# Minibinder variants against a Pseudomonas DUF3077 domain-containing protein

Target sequence: MPDYRPLPSFTPAGKPVLYVDASQNALELYESAQERLDAARQLALVLFCGDQQLDDSRVFAAFHLLLSDAAGLYEAAFAQYGQRVLPAG

Starting binder: SDEEKIEERNKKFEKFLKEMTFFLLDKLEKGKYNSLQVSDVLIGAVRAFLVSSKDKETFKKIIEKLEILKEKYKDNKEAVESLEEMIERVKNN

This is the structural model for those sequences.
Amino acid sequence: MPDYRPLPSFTPAGKPVLYVDASQNALELYESAQERLDAARQLALVLFCGDQQLDDSRVFAAFHLLLSDAAGLYEAAFAQYGQRVLPAG
Amino acid sequence: SDEEKIEERNKKFEKFLKEMTFFLLDKLEKGKYNSLQVSDVLIGAVRAFLVSSKDKETFKKIIEKLEILKEKYKDNKEAVESLEEMIERVKNN
């Protein structure tokens, strides 16, 4: 049974467009989240090598999208794992 | 086991987000960016790290960095407002 959860949307409308099925295998959800993080890390290595400042304002938007999607996938994996945010002891 | 793999993935996920968050905060500190670029880092990186972590010592370090950014960006009211909001979010996490 699917469990669709919206990923964050930062369009002017603010309405979610992308959804993740939280009923998917938790390890695959984590792997998908890790892929976004790996992409963000590789982008950082290419674009911020040295101390150069980039003129393109959309570079940080790309990091925003990759990292927000990774967090959404991570939360979906937590839902299946039965662990959302552990309460303090 | 699946439980061990999930826990290993949680730790790797948290570590990567921590590293990326401080990397991006450092870029904001060393560069000159507008309020939208600042907000992209706060909402994309800091918030994502807060989702993945309960590491209170790191939260303190993040708050210290955000206070430094507040001073650097003090002439940009929208950036300061976003930074102040995120500082409170980290404190309340």

Nothing here was measured in a lab: all structures and outcomes are computed predictions.

## The first helix and the connecting loop

The first candidate puts lysine in place of the binder's Ile6, which rests against target Leu27, Tyr30 and Tyr81. Predicted binding stays about level, so the start remains the parent, the best design so far and the basis of the next candidate. Lys6 keeps only Tyr81, but binder Arg9 picks up target Leu27, perhaps compensating.

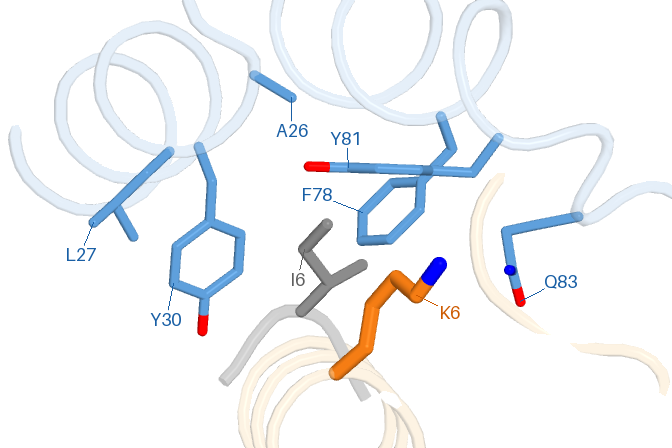
Lysine (orange) in place of Ile6 (gray), with target Leu27, Tyr30 and Tyr81 (blue). Here and below, any dashes link polar atoms that lie close in one sampled model; the text goes by what most predictions agree on, which may be fewer bonds.

Next comes serine in place of Asn34, a loop residue without lasting target contacts. Computed affinity hardly departs from that of the parent, which stays. Serine finds no steady partner either, probably explaining the indifference.

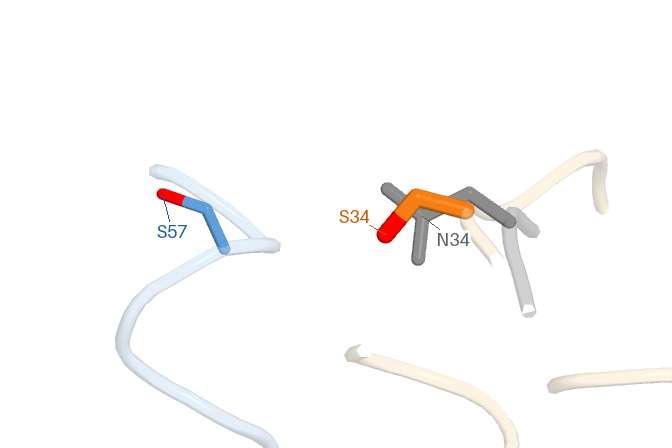
Serine in place of Asn34, with target Ser57.

## The middle of both helices

Aspartate goes in place of Gly44, which grazes target His64, Leu67 and Ser68. The change decreases predicted affinity. No reliable pose emerges, but there may be little room here for a charged side chain.

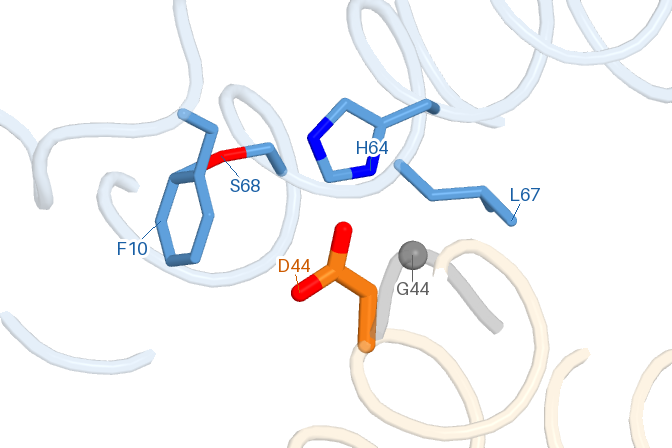
Aspartate in place of Gly44, with target His64, Leu67 and Ser68.

Another candidate has aspartate in place of Phe13, which lies against target Ala33, Leu37, Ala70 and Tyr74. It is predicted to bind better and becomes the parent. The pose shifts: Asp13 still touches Leu37 and hydrogen-bonds to target Tyr30 and Gln34, while binder Asp2 bonds to target Asn25. This hydrophobic-looking patch apparently rewards a partner for its polar groups, something a phenyl ring cannot readily supply.

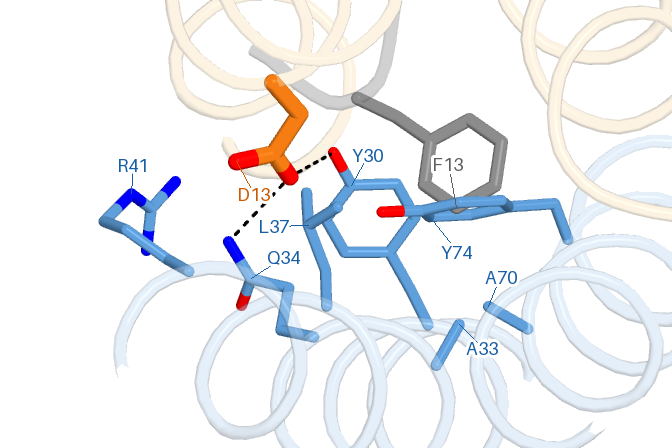
Aspartate in place of Phe13, with target Tyr30, Gln34, Leu37 and Tyr74.

Now take tyrosine in place of Phe16, methionine in place of Leu24 and serine in place of Arg47. Phe16 touches target Leu37 and Arg41, and Leu24 meets target Phe60. Arg47 hydrogen-bonds to target Ser68, leans on Ala71 and forms a salt bridge with Glu75. Predicted binding drops sharply. Without a dependable pose, losing the arginine's network is only a plausible cause.

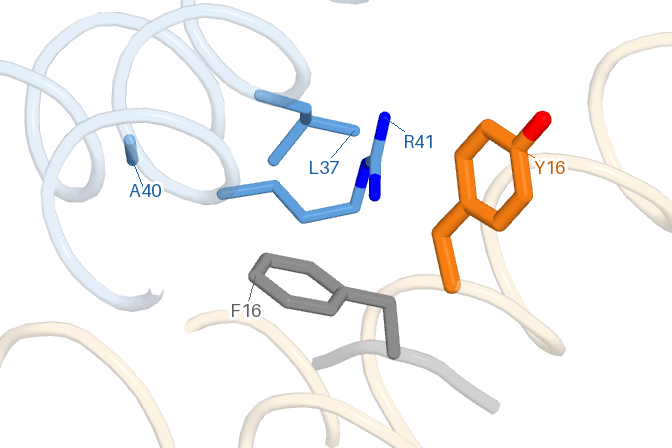
Tyrosine in place of Phe16, with target Leu37 and Arg41.

Proline in place of Phe16 comes with tyrosine in place of Asp40 and valine in place of Ser52. Asp40 touches target Phe60 and hydrogen-bonds to His64, while Ser52 skims target Tyr74 and Phe78. Modelled affinity declines from the parent's. Pro16 loses Leu37, Tyr40 spreads further but forfeits the hydrogen bond, and Val52 settles against Tyr74. Proline may also strain the helix.

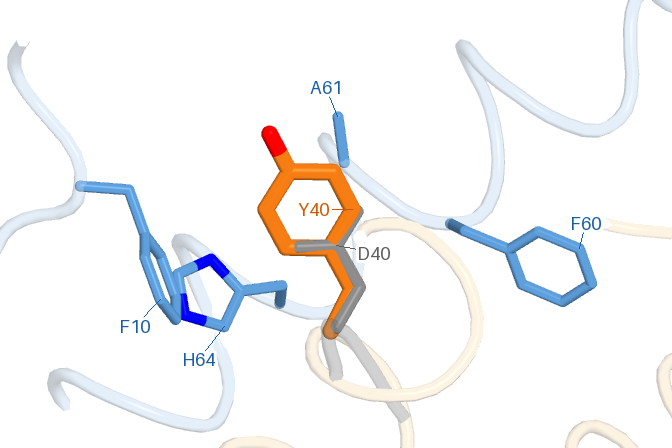
Tyrosine in place of Asp40, with target Phe10, Phe60 and His64.

The next set is isoleucine in place of Arg9, tyrosine in place of Leu17 and glutamate in place of Asp40. Arg9 touches target Tyr30, pairs with Glu31 and hydrogen-bonds to Gln34, while Leu17 contacts target Leu37. Together the changes lower predicted affinity. Tyr17 bonds to the target backbone at Leu67 and Ala71, and Glu40 stays on His64, but Ile9 loses the polar links, which may matter more.

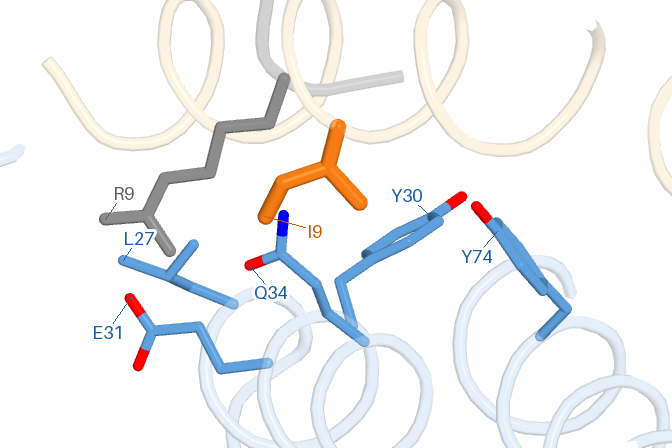
Isoleucine in place of Arg9, with target Tyr30, Glu31 and Gln34.

## Around target Glu75 and Tyr81

Alanine in place of Arg47, the partner of target Ser68 and Glu75, comes alone. This candidate is expected to bind less well than the parent. Ala47 merely brushes target Ala71, suggesting that arginine's reach and charge contribute.

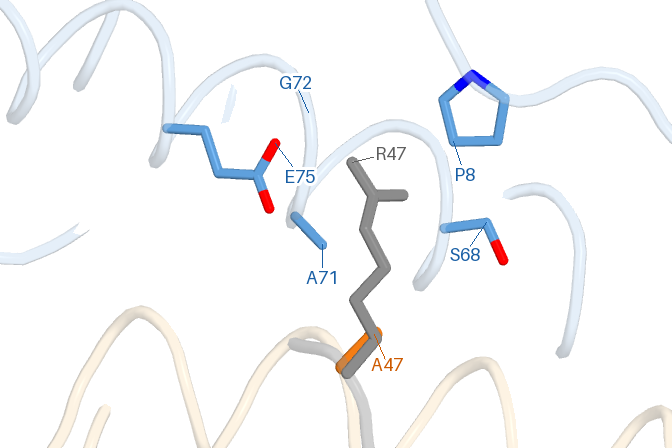
Alanine in place of Arg47, with target Ser68, Ala71 and Glu75.

Glutamine in place of Glu3 joins valine in place of Ile6 and isoleucine in place of Leu24. Glu3 pairs with target Arg84, Ile6 nestles among target Ala26, Leu27, Tyr30, Phe78 and Tyr81, and Leu24 meets target Phe60. Predicted binding falls. The salt bridge disappears, the shorter Val6 misses Phe78, and Ile24 moves to target Phe63. Any of these could be responsible.

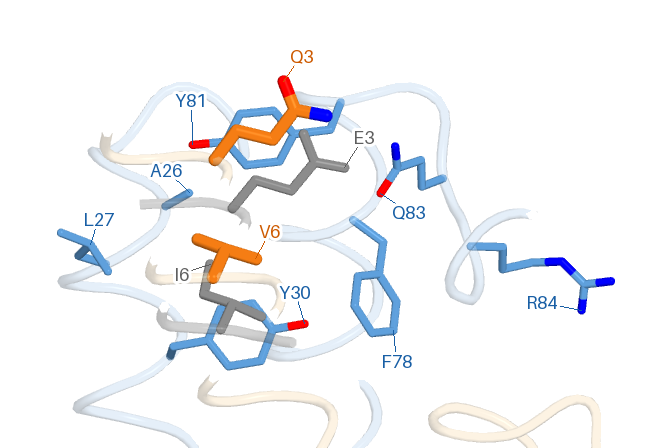
Valine in place of Ile6 and glutamine in place of Glu3, with target Phe78, Tyr81 and Arg84.

## Polar contacts along the helices

Valine goes in place of Asp13, the hydrogen-bond partner of target Tyr30 and Gln34. Computed affinity declines steeply. Val13 touches target Leu37 and Tyr74 but cannot make those bonds, and binder Asp2 lets go of the target. As with phenylalanine, hydrophobic contact seems a poor substitute.

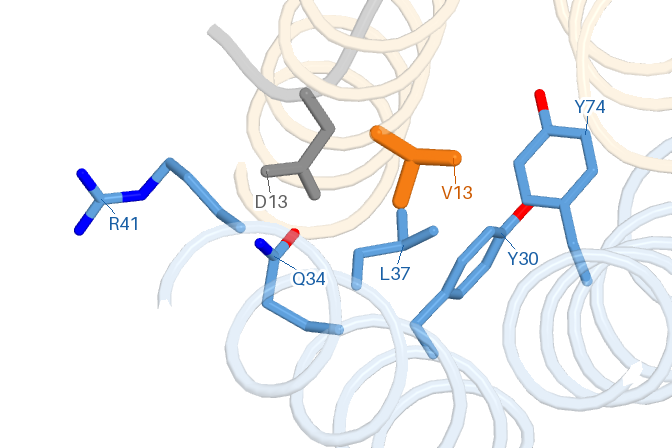
Valine in place of Asp13, with target Tyr30, Gln34 and Leu37.

Leucine in place of Asp2 and threonine in place of Asp40 replace residues that hydrogen-bond to target Asn25 and His64, respectively. The pair greatly decreases predicted affinity. Lost bonds could contribute, but the pose is too uncertain to tell.

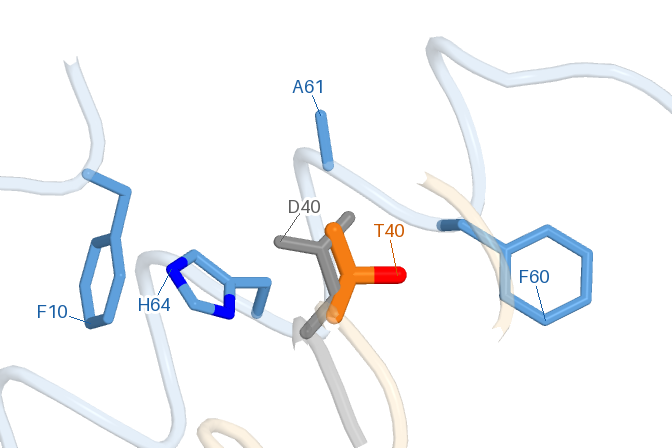
Threonine in place of Asp40, with target Phe60 and His64.

Next are glutamate in place of Asp2, lysine in place of Glu3 and glutamate in place of Asp13, whose target partners include Asn25, Arg84 and Gln34, respectively. Predicted binding is far inferior to the parent's, with no trustworthy pose. Lysine might repel Arg84, or the longer acids might overshoot their partners.

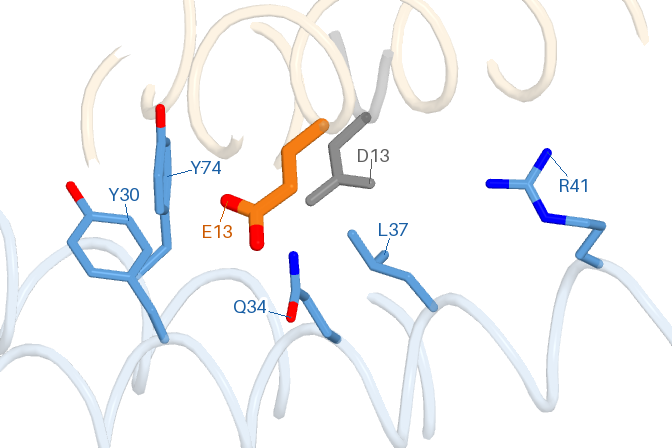
Glutamate in place of Asp13, with target Tyr30 and Gln34.

Serine in place of Asp40 and tyrosine in place of Arg47 alter the second helix where it bonds to target His64, Ser68 and Glu75. Modelled binding drops a long way. Both new residues touch the target, but the hydrogen bonds and salt bridge are gone, a likely reason.

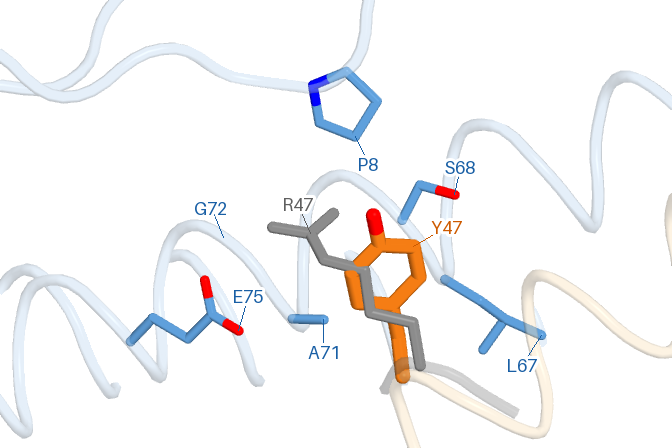
Tyrosine in place of Arg47, with target Ser68, Ala71 and Glu75.

## Along target Leu37, Phe60 and His64

This candidate has tyrosine in place of Asp13 and proline in place of Phe16, both on target Leu37, plus lysine in place of Gly44, beside target His64. Expected affinity falls far below the parent's. The binder cannot be placed reliably, so crowding and helix distortion remain guesses.

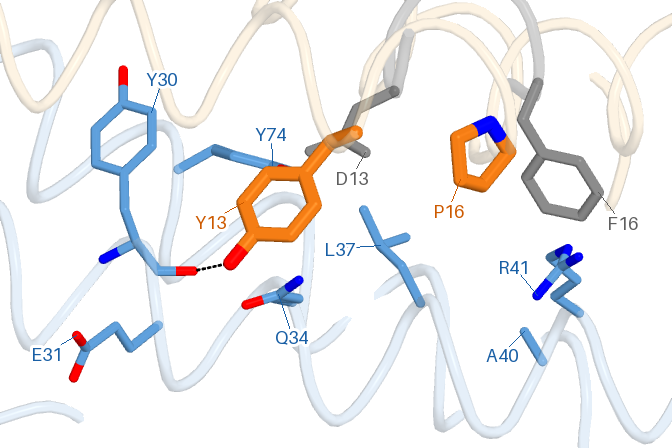
Tyrosine in place of Asp13 and proline in place of Phe16, with target Tyr30, Leu37 and Arg41.

Phenylalanine goes in place of both Leu24, on target Phe60, and Ile43, which scarcely reaches target His64 and Ser68. The changes increase predicted affinity, making this the parent. Phe24 meets target Phe63 and Phe43 meets target Phe10. Aromatic packing plausibly helps, though neither ring can be credited alone.

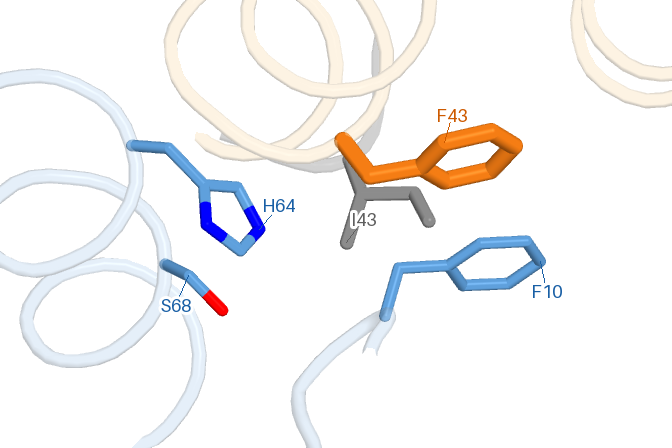
Phenylalanine in place of Ile43, with target Phe10, His64 and Ser68.

Glutamine in place of Ile6 accompanies serine in place of Asp13 and alanine in place of Arg47. Ile6 sits in the target's Leu27 patch, Asp13 now also bonds to target Tyr74, and Arg47 holds target Glu75. The candidate is predicted to bind far worse than the parent. No clear pose results, possibly because several anchors weaken at once.

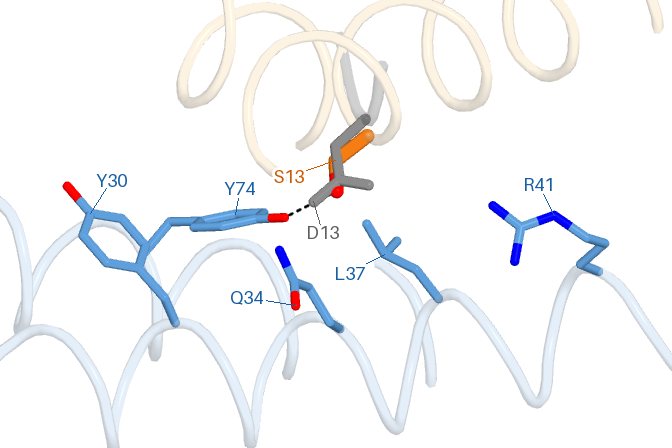
Serine in place of Asp13, with target Tyr30, Gln34 and Tyr74.

Then come isoleucine in place of Phe16, asparagine in place of Phe43 and valine in place of Ser52. Phe16 touches target Leu37 and Arg41, Phe43 meets target Phe10, and Ser52 grazes target Tyr74 and Phe78. Predicted binding rises, and all three changes are kept. Ile16 retains both partners, Asn43 moves to target His64, and Val52 sits against Tyr74 and Phe78. That nonpolar contact may help, but valine also appeared in a weaker candidate and is never tested alone.

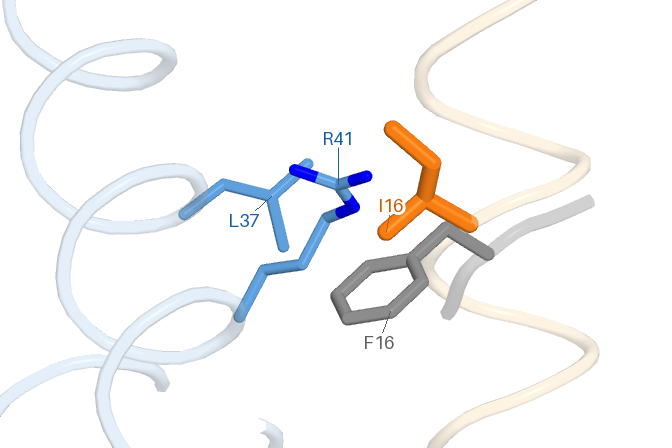
Isoleucine in place of Phe16, with target Leu37 and Arg41.

## The whole interface

That candidate is the best overall: SDEEKIEERNKKDEKILKEMTFFFLDKLEKGKYNSLQVSDVLNGAVRAFLVVSKDKETFKKIIEKLEILKEKYKDNKEAVESLEEMIERVKNN

It differs from the start by Asp13, Ile16, Phe24, Asn43 and Val52, and has a confidently modelled interface with far better predicted binding.

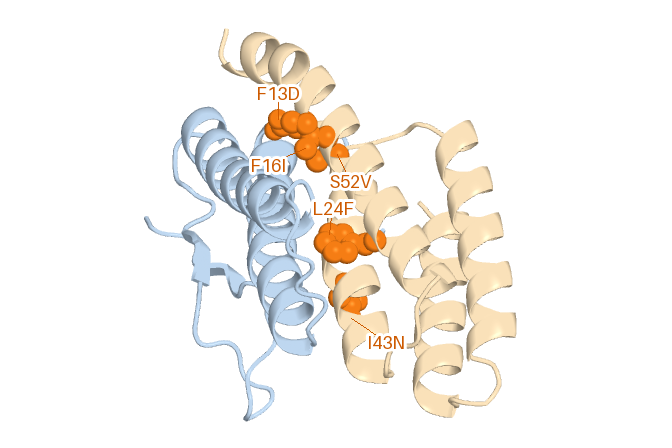
The final complex, with the target pale blue, the binder pale orange and side chains that differ from the start as orange spheres.

The predictions favor polar anchors within an extended hydrophobic contact. Single changes give the clearest evidence: binder position 13 prefers aspartate, facing target Tyr30, Gln34 and Tyr74, and position 47 prefers arginine, reaching target Ser68 and Glu75.

Combined changes more tentatively favor nonpolar side chains at binder position 16 (on target Leu37), 24 (on target Phe48, Phe60 and Phe63) and 52 (on target Tyr74 and Phe78). They also support keeping the binder's charged Asp2, Glu3, Arg9 and Asp40. Binder position 43 need not be aromatic, and in the starting design positions 6 and 34 tolerate lysine and serine, respectively.

The predictions argue against hydrophobic residues at binder position 13, aspartate in place of Gly44, removing Arg47 and, less certainly, proline within the first helix.